Minibinder designs against a WapI family immunity protein

Target, a WapI family immunity protein: MLNKIQNQIQDIDPDLKIGSLYLWVEGYTADNQIGQGDMAYLKAPTLLDSENMVIFSPTSQAPLFSIRKLLNDLVNVYNNIEIQQAIEFEPVDSEFSLSLKNNFGQILLVIRYNSWSHNTNLEFEERIDQSYLPAIIRDLEKILERFA

Starting minibinder: MYYLIIQPKDDDDYFFIKIPFDKDNIDKLKKLVDLYGDANYQFIFVDDDGEEEELTAEEVRDLIKELAQ

Here is the predicted structure of the unmutated complex.
């Protein structure tokens, strides 16, 4: 039974993949969010699927302005890969946050789950390289096109 | 490999954590049992064959203690 839910999630292509973090955009959190522009909140369940732990958070949400900021920050990192810099993705009222540190194309991801509703306070590190950034950027662009 | 799954008892809440039940994760396992050991969550132990057994927090703590030996 339990692996059944995990298998069902894996059958649906994520809207965004950042390292081991997967995110699906279900839509606006409510009808009154339509027409709010970048202040609108999206309902976006997340799955962290790392080699040592799997966490599914069905209640994650993010405002469009946070998604746009992440896109802009990642484009800047990709275009200036020789500059050591850090990005923070901290959606308001979200159950997760993400730090990205670029060191000459070697990227350290820190994914944090801080959820009041599920008592989660966990942190995960992984390393990726710059070659993964174009796909992340494209995914973010597609999300923003759907809701812009 | 042996796993511990933590999930809400509420069937409408699909939140879960799945973690290998091994010596490398003892500290995390202890923290998770303390964090989720109240009445709103269930612990499910999964063996090598995928067989599931629901355990109490005390039973999970006993298994962690045995694992640490």
């Amino acid at each position: 039974m339990l692996n059944k839910i995990q298998n069902q999630i894996q059958d649906i292509d994520p809207d965004l993949k950042i390292g081991s973090l997967y995110l699906w955009v279900e839509g606006y959190t409510a009808d009154n969010q339509i027409g709010q522009g970048d202040m609108a909140y999206l309902k976006a369940p997340t799955l962290l699927d790392s080699e040592n732990m799997v966490i599914f958070s069905p209640t994650s949400q993010a405002p469009l302005f946070s998604i746009r900021k992440l896109l802009n920050d990642l484009v800047n990192v990709y275009n200036n890969i020789e500059i050591q810099q850090a990005i923070e993705f901290e959606p308001v009222d979200s159950e997760f946050s993400l730090s990205l540190k670029n060191n000459f194309g070697q990227i350290l991801l820190v994914i944090r789950y801080n959820s009041w509703s599920h008592n989660t306070n966990l942190e995960f590190e992984e390393r990726i390289d710059q070659s993964y950034l174009p796909a992340i950027i494209r995914d973010l662009e597609k999300i923003l096109e759907r809701f812009a | 490999m042996y796993y511990l799954i933590i999930q809400p008892k509420d069937d409408d809440d699909y939140f879960f954590i799945k973690i290998p039940f091994d010596k490398d994760n003892i500290d995390k396992l202890k923290k998770l049992v303390d964090l989720y050991g109240d009445a709103n969550y269930q612990f499910i132990f999964v063996d090598d064959d995928g067989e599931e057994e629901e355990l109490t927090a005390e039973e999970v703590r006993d298994l962690i203690k045995e694992l640490a030996q």

All structures and binding effects described here were predicted by computation, not measured.

The first design put methionine in place of Ile5, on the binder's first strand, and asparagine in place of Phe15, in the following loop. Ile5 had rested against target Leu2, and Phe15 against target Ile55, Pro58 and His118. This variant was predicted to be a much weaker binder than the starting minibinder, which remained the parent sequence, the best so far and the base for further edits. No reliable complex emerged. Losing a large hydrophobic ring was a plausible cause, though neither edit was tested alone.

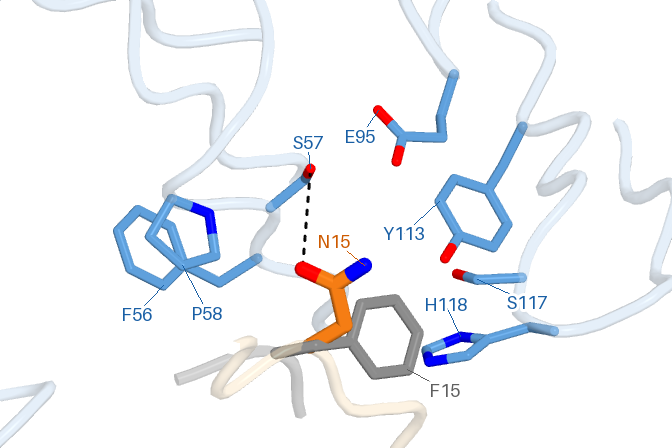
Asparagine (new side chain, orange) in place of Phe15 (old, gray), with target residues including Pro58 and His118 in blue. Only one of the repeated predictions is pictured each time, with dashes for its possible hydrogen bonds; the text follows the consensus of the predictions, so the two can differ.

The second design had valine in place of Phe16, on the second strand, and methionine in place of Leu32, on the first helix. Phe16 had contacted target Gln6, Val54 and Phe56, pairing backbones with the last, while Leu32 grazed target Met53. The variant probably bound far less strongly, according to the prediction, and was dropped. Its placement was uncertain, but valine may have been too small to cover that hydrophobic patch.

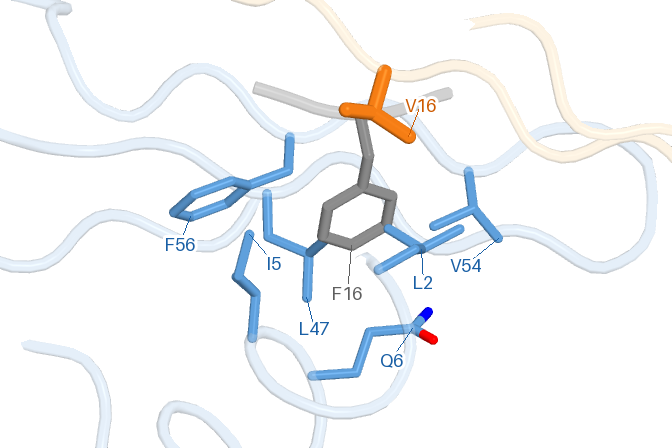
Valine in place of Phe16, with target Gln6, Val54 and Phe56.

Next came leucine in place of Phe16, over the same patch, and methionine in place of third-strand Ile44, which had touched target Leu2. The computed outcome was a greatly destabilized complex, and the parent sequence stayed. No dependable binding geometry was found. Hydrophobicity alone may not have made up for the flat ring.

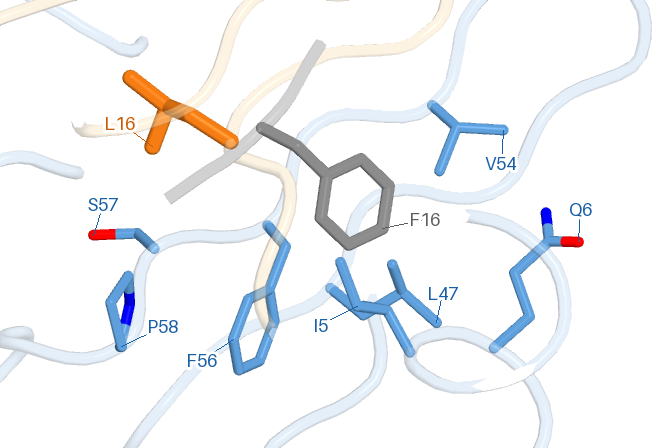
Leucine in place of Phe16, with target Val54 and Phe56.

The fourth design combined lysine in place of first-strand Gln7, which had brushed target Leu2, with histidine in place of Phe15 and tyrosine in place of Phe16, the rings covering target Val54 to Phe56. The edits appeared to impair modelled binding severely and were discarded. The binder could not be placed with confidence. More polar rings perhaps suited this greasy surface poorly.

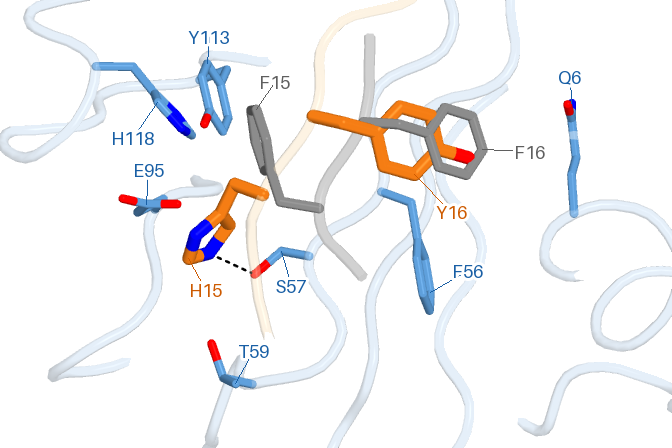
Histidine in place of Phe15 and tyrosine in place of Phe16, with target Phe56, Tyr113 and His118.

The fifth design carried valine in place of Ile5, beside target Leu2, and, on the first helix, aspartate in place of Leu35 and histidine in place of Tyr36. Leu35 had leaned on target Asn119. Tyr36 had lain against target His118, hydrogen bonding to its backbone and to target Thr120. The variant was expected to bind far more tightly than the parent sequence and replaced it. Val5 kept the Leu2 contact. His36 retained both hydrogen bonds and added one to the backbone of target Asn119, a residue that Asp35 also engaged through a backbone hydrogen bond. Binder Phe15 gained target Tyr113, while binder Tyr14 left target Phe56. The richer polar network likely helped, but no edit could be credited alone.

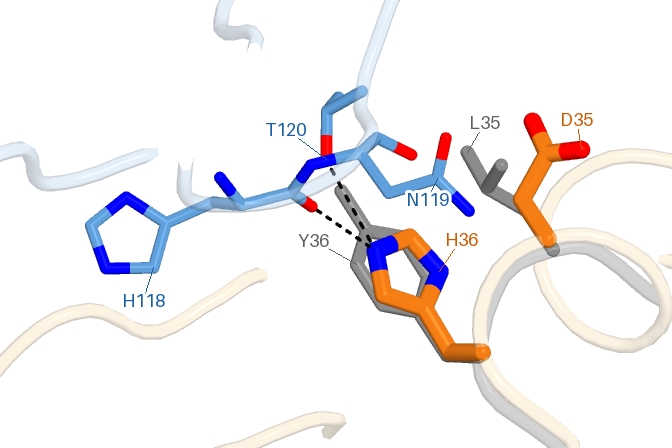
Histidine in place of Tyr36 and aspartate in place of Leu35, with target His118, Asn119 and Thr120.

The sixth design put lysine in place of second-strand Pro20, which had touched target Asn52, and isoleucine in place of third-strand Val46, which had no lasting contact. It was predicted to be a stronger binder and became the parent sequence. Lys20 kept the contact with target Asn52, added a backbone hydrogen bond to it and formed a salt bridge with target Glu51. Ile46 stayed off the interface, and binder Ile44 lost target Leu2. Proline lacks an amide hydrogen, so replacing it plausibly extended the strand pairing.

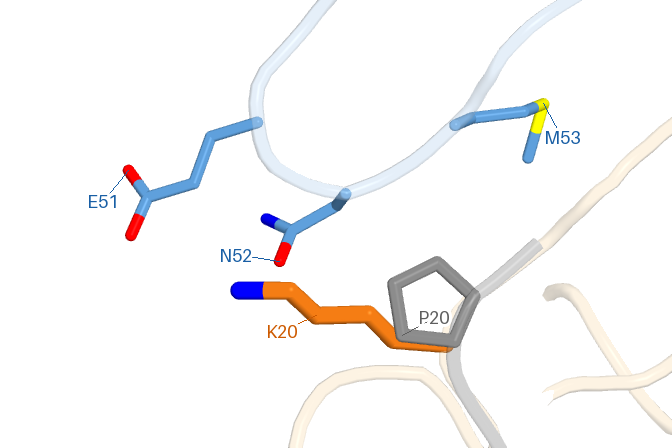
Lysine in place of Pro20, with target Glu51, Asn52 and Met53.

The seventh design had glycine in place of Tyr14, a loop residue resting on target Pro58. It also had glycine in place of Leu29 and leucine in place of Ile64, both helical positions off the interface. It probably bound less strongly, as modelled, and was not kept. Gly14 only skimmed the target, and binder Asp13 and Phe15 lost their packing against target His118. The glycines may have loosened both the loop and the first helix.

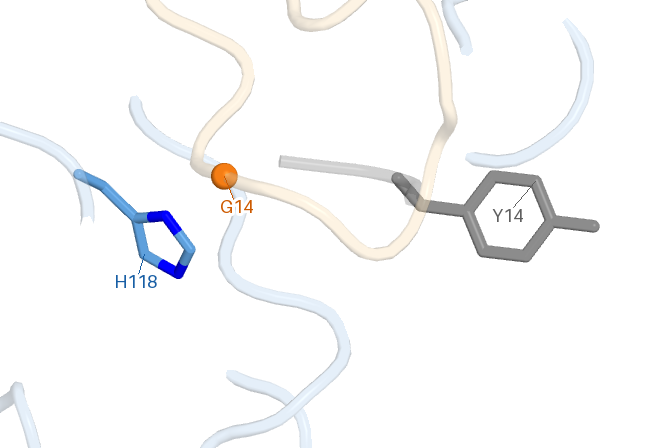
Glycine in place of Tyr14, with target His118 and the old binder overlaid on the new pose.

The eighth design placed valine in place of Gln7, asparagine in place of Ile19 and alanine in place of Tyr41, one on each strand. Gln7 had no steady partner, Ile19 sat against target Met53, and Tyr41 grazed target Ser117 to Asn119. The predicted outcome was a destabilized complex, so the parent sequence stayed. Val7 brushed target Leu2, Asn19 scarcely reached Met53, and Ala41 lost contact. A polar amide was probably a poor partner for methionine.

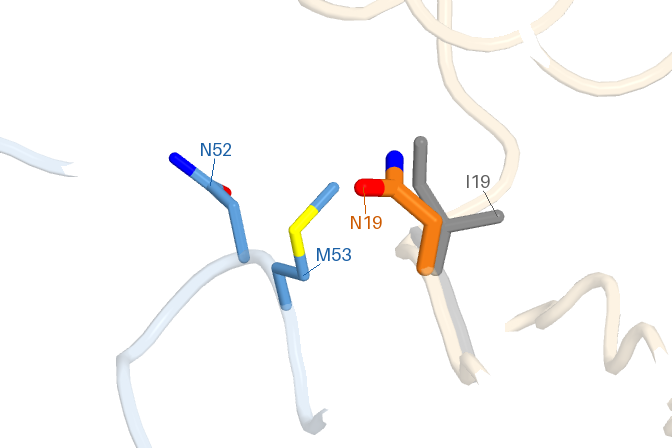
Asparagine in place of Ile19, with target Asn52 and Met53.

The ninth design used arginine in place of Tyr14, methionine in place of Phe16 and arginine in place of Leu32. On the target, Tyr14 had touched Pro58, Phe16 had covered Val54 and Phe56, and Leu32 had brushed Met53 and Leu122. The edits appeared to impair computed binding and were dropped. Arg14 gained packing and a salt bridge to target Glu26, and Arg32 grazed target Thr120. Met16 kept the backbone pairing but no longer packed against target Phe56, a loss that may have outweighed the gains.

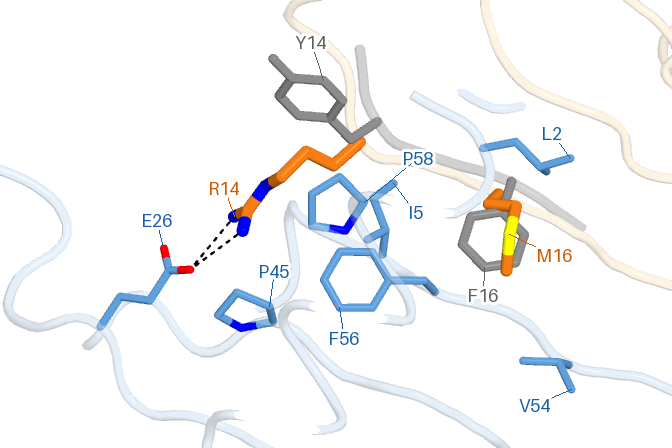
Methionine in place of Phe16 and arginine in place of Tyr14, with target Glu26, Val54 and Phe56.

The tenth design had alanine in place of Phe15, which had nestled among target Ile55, Tyr113 and His118, and tyrosine in place of second-strand Lys18, which paired backbones with target Val54. It was expected to bind far less tightly than the parent sequence, which was retained. The binder shifted, Ala15 touched only target Ser57 and Tyr113, and binder Asp13 let go of target His118. Tyr18 added packing against target Leu2 and Val54, apparently too little to offset the missing ring.

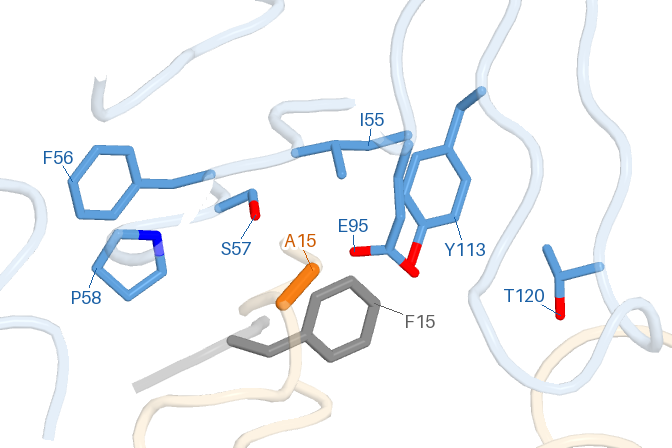
Alanine in place of Phe15, with target Ile55, Ser57 and Tyr113.

The eleventh design brought asparagine in place of first-strand Pro8, valine in place of loop residue Asp13 and alanine in place of first-helix Lys28. Asp13 had packed and hydrogen bonded with target His118, which Pro8 grazed, and Lys28 had skimmed target Met53, Glu123 and Phe124. The variant was a weaker binder in the prediction and was set aside. Val13 made only a backbone hydrogen bond to target Asn3, Asn8 had no steady contact, and Ala28 still skimmed Met53. Releasing His118 was the likely cost.

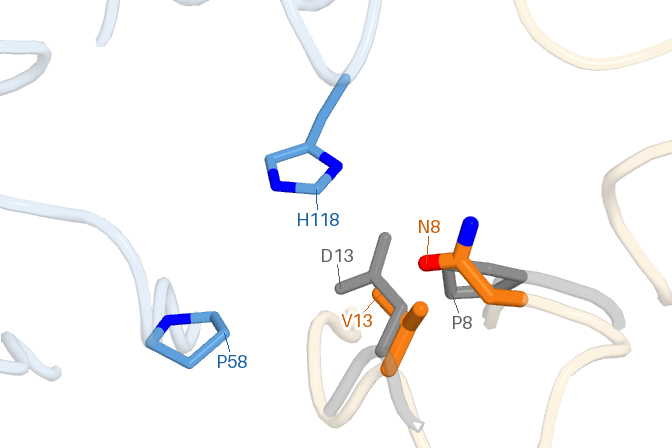
Valine in place of Asp13 and asparagine in place of Pro8, with target Pro58 and His118.

The twelfth design changed the first helix, with glycine in place of Lys31, asparagine in place of Leu32 and methionine in place of His36. The first two had lightly touched target Asn121, Met53 and Leu122 between them, and His36 had hydrogen bonded to target His118, Asn119 and Thr120. The variant probably bound less strongly, as computed, and was dropped. Asn32 engaged target Asn121 and Leu122, but Met36 merely rested on Asn119, and binder Ile17 and Ile19 left Met53. Losing the histidine's bonds and this hydrophobic packing may both have mattered.

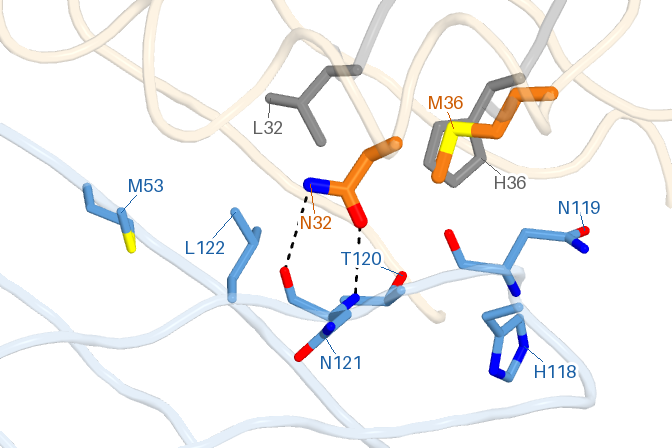
Methionine in place of His36 and asparagine in place of Leu32, with target His118 to Leu122.

The thirteenth design put tyrosine in place of Asp35, which had a backbone hydrogen bond to target Asn119, and glutamine in place of Tyr41, which grazed target Ser117 to Asn119. The modelled outcome was a greatly destabilized complex, and neither edit was kept. Tyr35 preserved that bond and added packing along target Asn119 to Asn121 and a hydrogen bond to the Asn121 backbone. Gln41 brushed target His118. These contacts did not explain the decline.

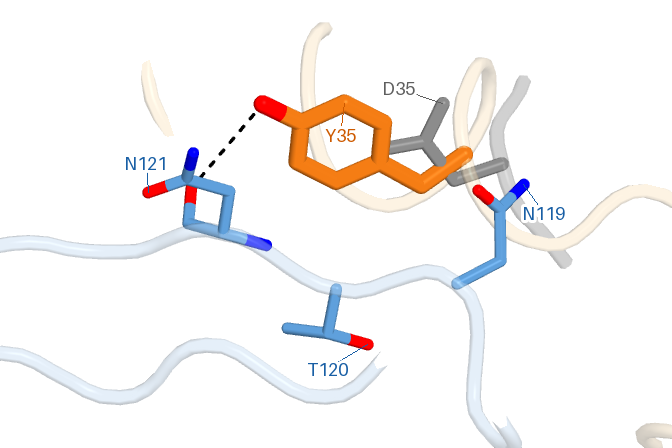
Tyrosine in place of Asp35, with target Asn119, Thr120 and Asn121.

The fourteenth design had histidine in place of Lys20, the partner of target Glu51 and Asn52, and serine in place of Lys28, which skimmed target Met53, Glu123 and Phe124. The edits appeared to have essentially no effect on predicted binding, and the parent sequence stayed. His20 lost the salt bridge but kept both Asn52 interactions, and Ser28 still skimmed Met53. Backbone pairing may thus have mattered more than charge, although new hydrogen bonds from binder Gln7 to target Met1, Asn3 and Gln6 could have compensated.

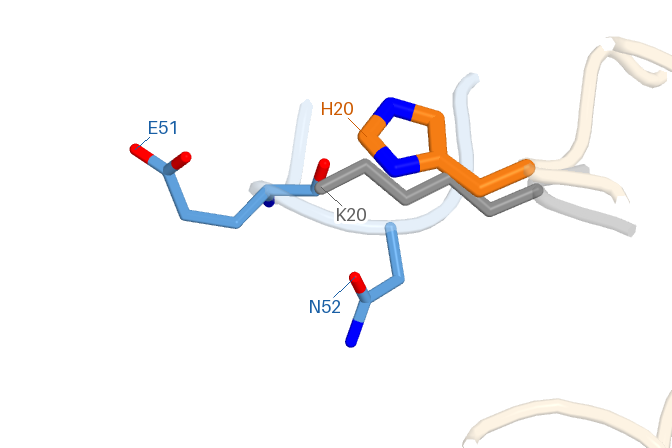
Histidine in place of Lys20, with target Glu51 and Asn52.

The fifteenth design combined serine in place of Pro8, serine in place of Asp13 and proline in place of Tyr14. Pro8 had grazed target His118, Asp13 had hydrogen bonded to it, and Tyr14 had lain on target Pro58. The variant was expected to bind far less tightly than the parent sequence and was discarded. Pro14 still met Pro58, but both serines only brushed His118. The lost hydrogen bond, and perhaps proline's constraint on the loop, could account for this.

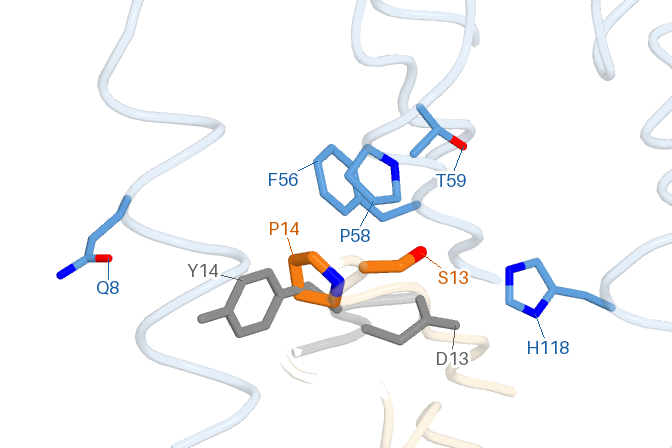
Proline in place of Tyr14 and serine in place of Asp13, with target Pro58, Thr59 and His118.

The sixteenth design carried isoleucine in place of Phe15, tyrosine in place of Phe16 and glutamine in place of Asp35. On the target, Phe15 had contacted Ile55, Tyr113 and His118, Phe16 had covered Val54 and Phe56, and Asp35 had bonded to Asn119. It was predicted to be a much weaker binder and was not kept. Ile15 moved to target Ser57, Glu95 and Thr120, and Tyr16 left Val54. Gln35 kept its bond, but binder Asp13 and His36 lost theirs to target His118, suggesting that the loop had settled less favorably.

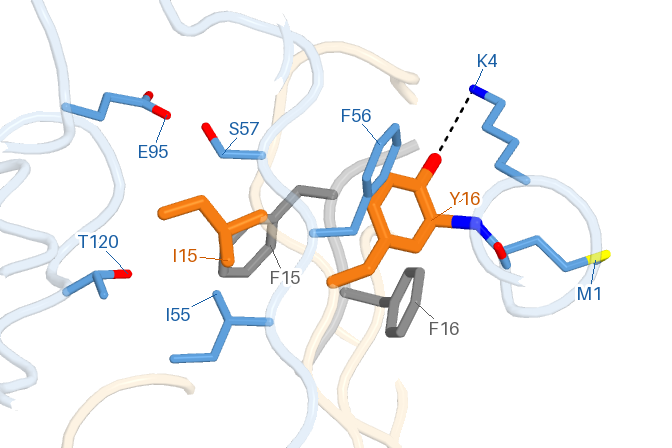
Tyrosine in place of Phe16 and isoleucine in place of Phe15, with target Phe56, Ser57 and Glu95.

The best design overall was the sixth, which carried Val5, Lys20, Asp35, His36 and Ile46 and was predicted to bind far more strongly than the start.

Final sequence: MYYLVIQPKDDDDYFFIKIKFDKDNIDKLKKLVDDHGDANYQFIFIDDDGEEEELTAEEVRDLIKELAQ

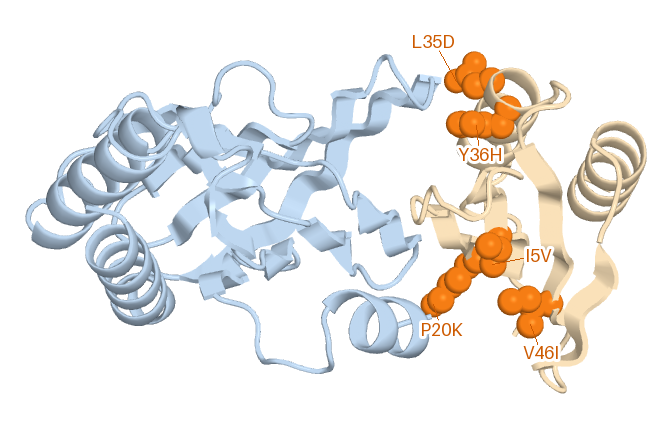
The whole final complex, with the target pale blue, the binder pale orange and side chains that differ from the start as orange spheres.

The predictions favored a binder strand pairing through positions 16, 18 and 20 with the backbone of target Phe56, Val54 and Asn52. Lysine or histidine served at binder position 20, where proline appeared less suitable. Hydrophobic cover came from binder Phe15, Phe16, Ile17 and Ile19, lying over target Met53 to Phe56. Every design that replaced either phenylalanine fared worse, although each also carried other edits. Around target His118 to Thr120, the favored binder residues were the polar Asp13, Asp35 and His36, while binder Tyr14 rested on target Pro58. The predictions argued against smaller or more polar side chains at the hydrophobic positions, glycine or proline at position 14, and giving up the hydrogen bonds to target His118. Extra contacts alone, as with binder Arg14 or Tyr35, did not ensure better predicted binding.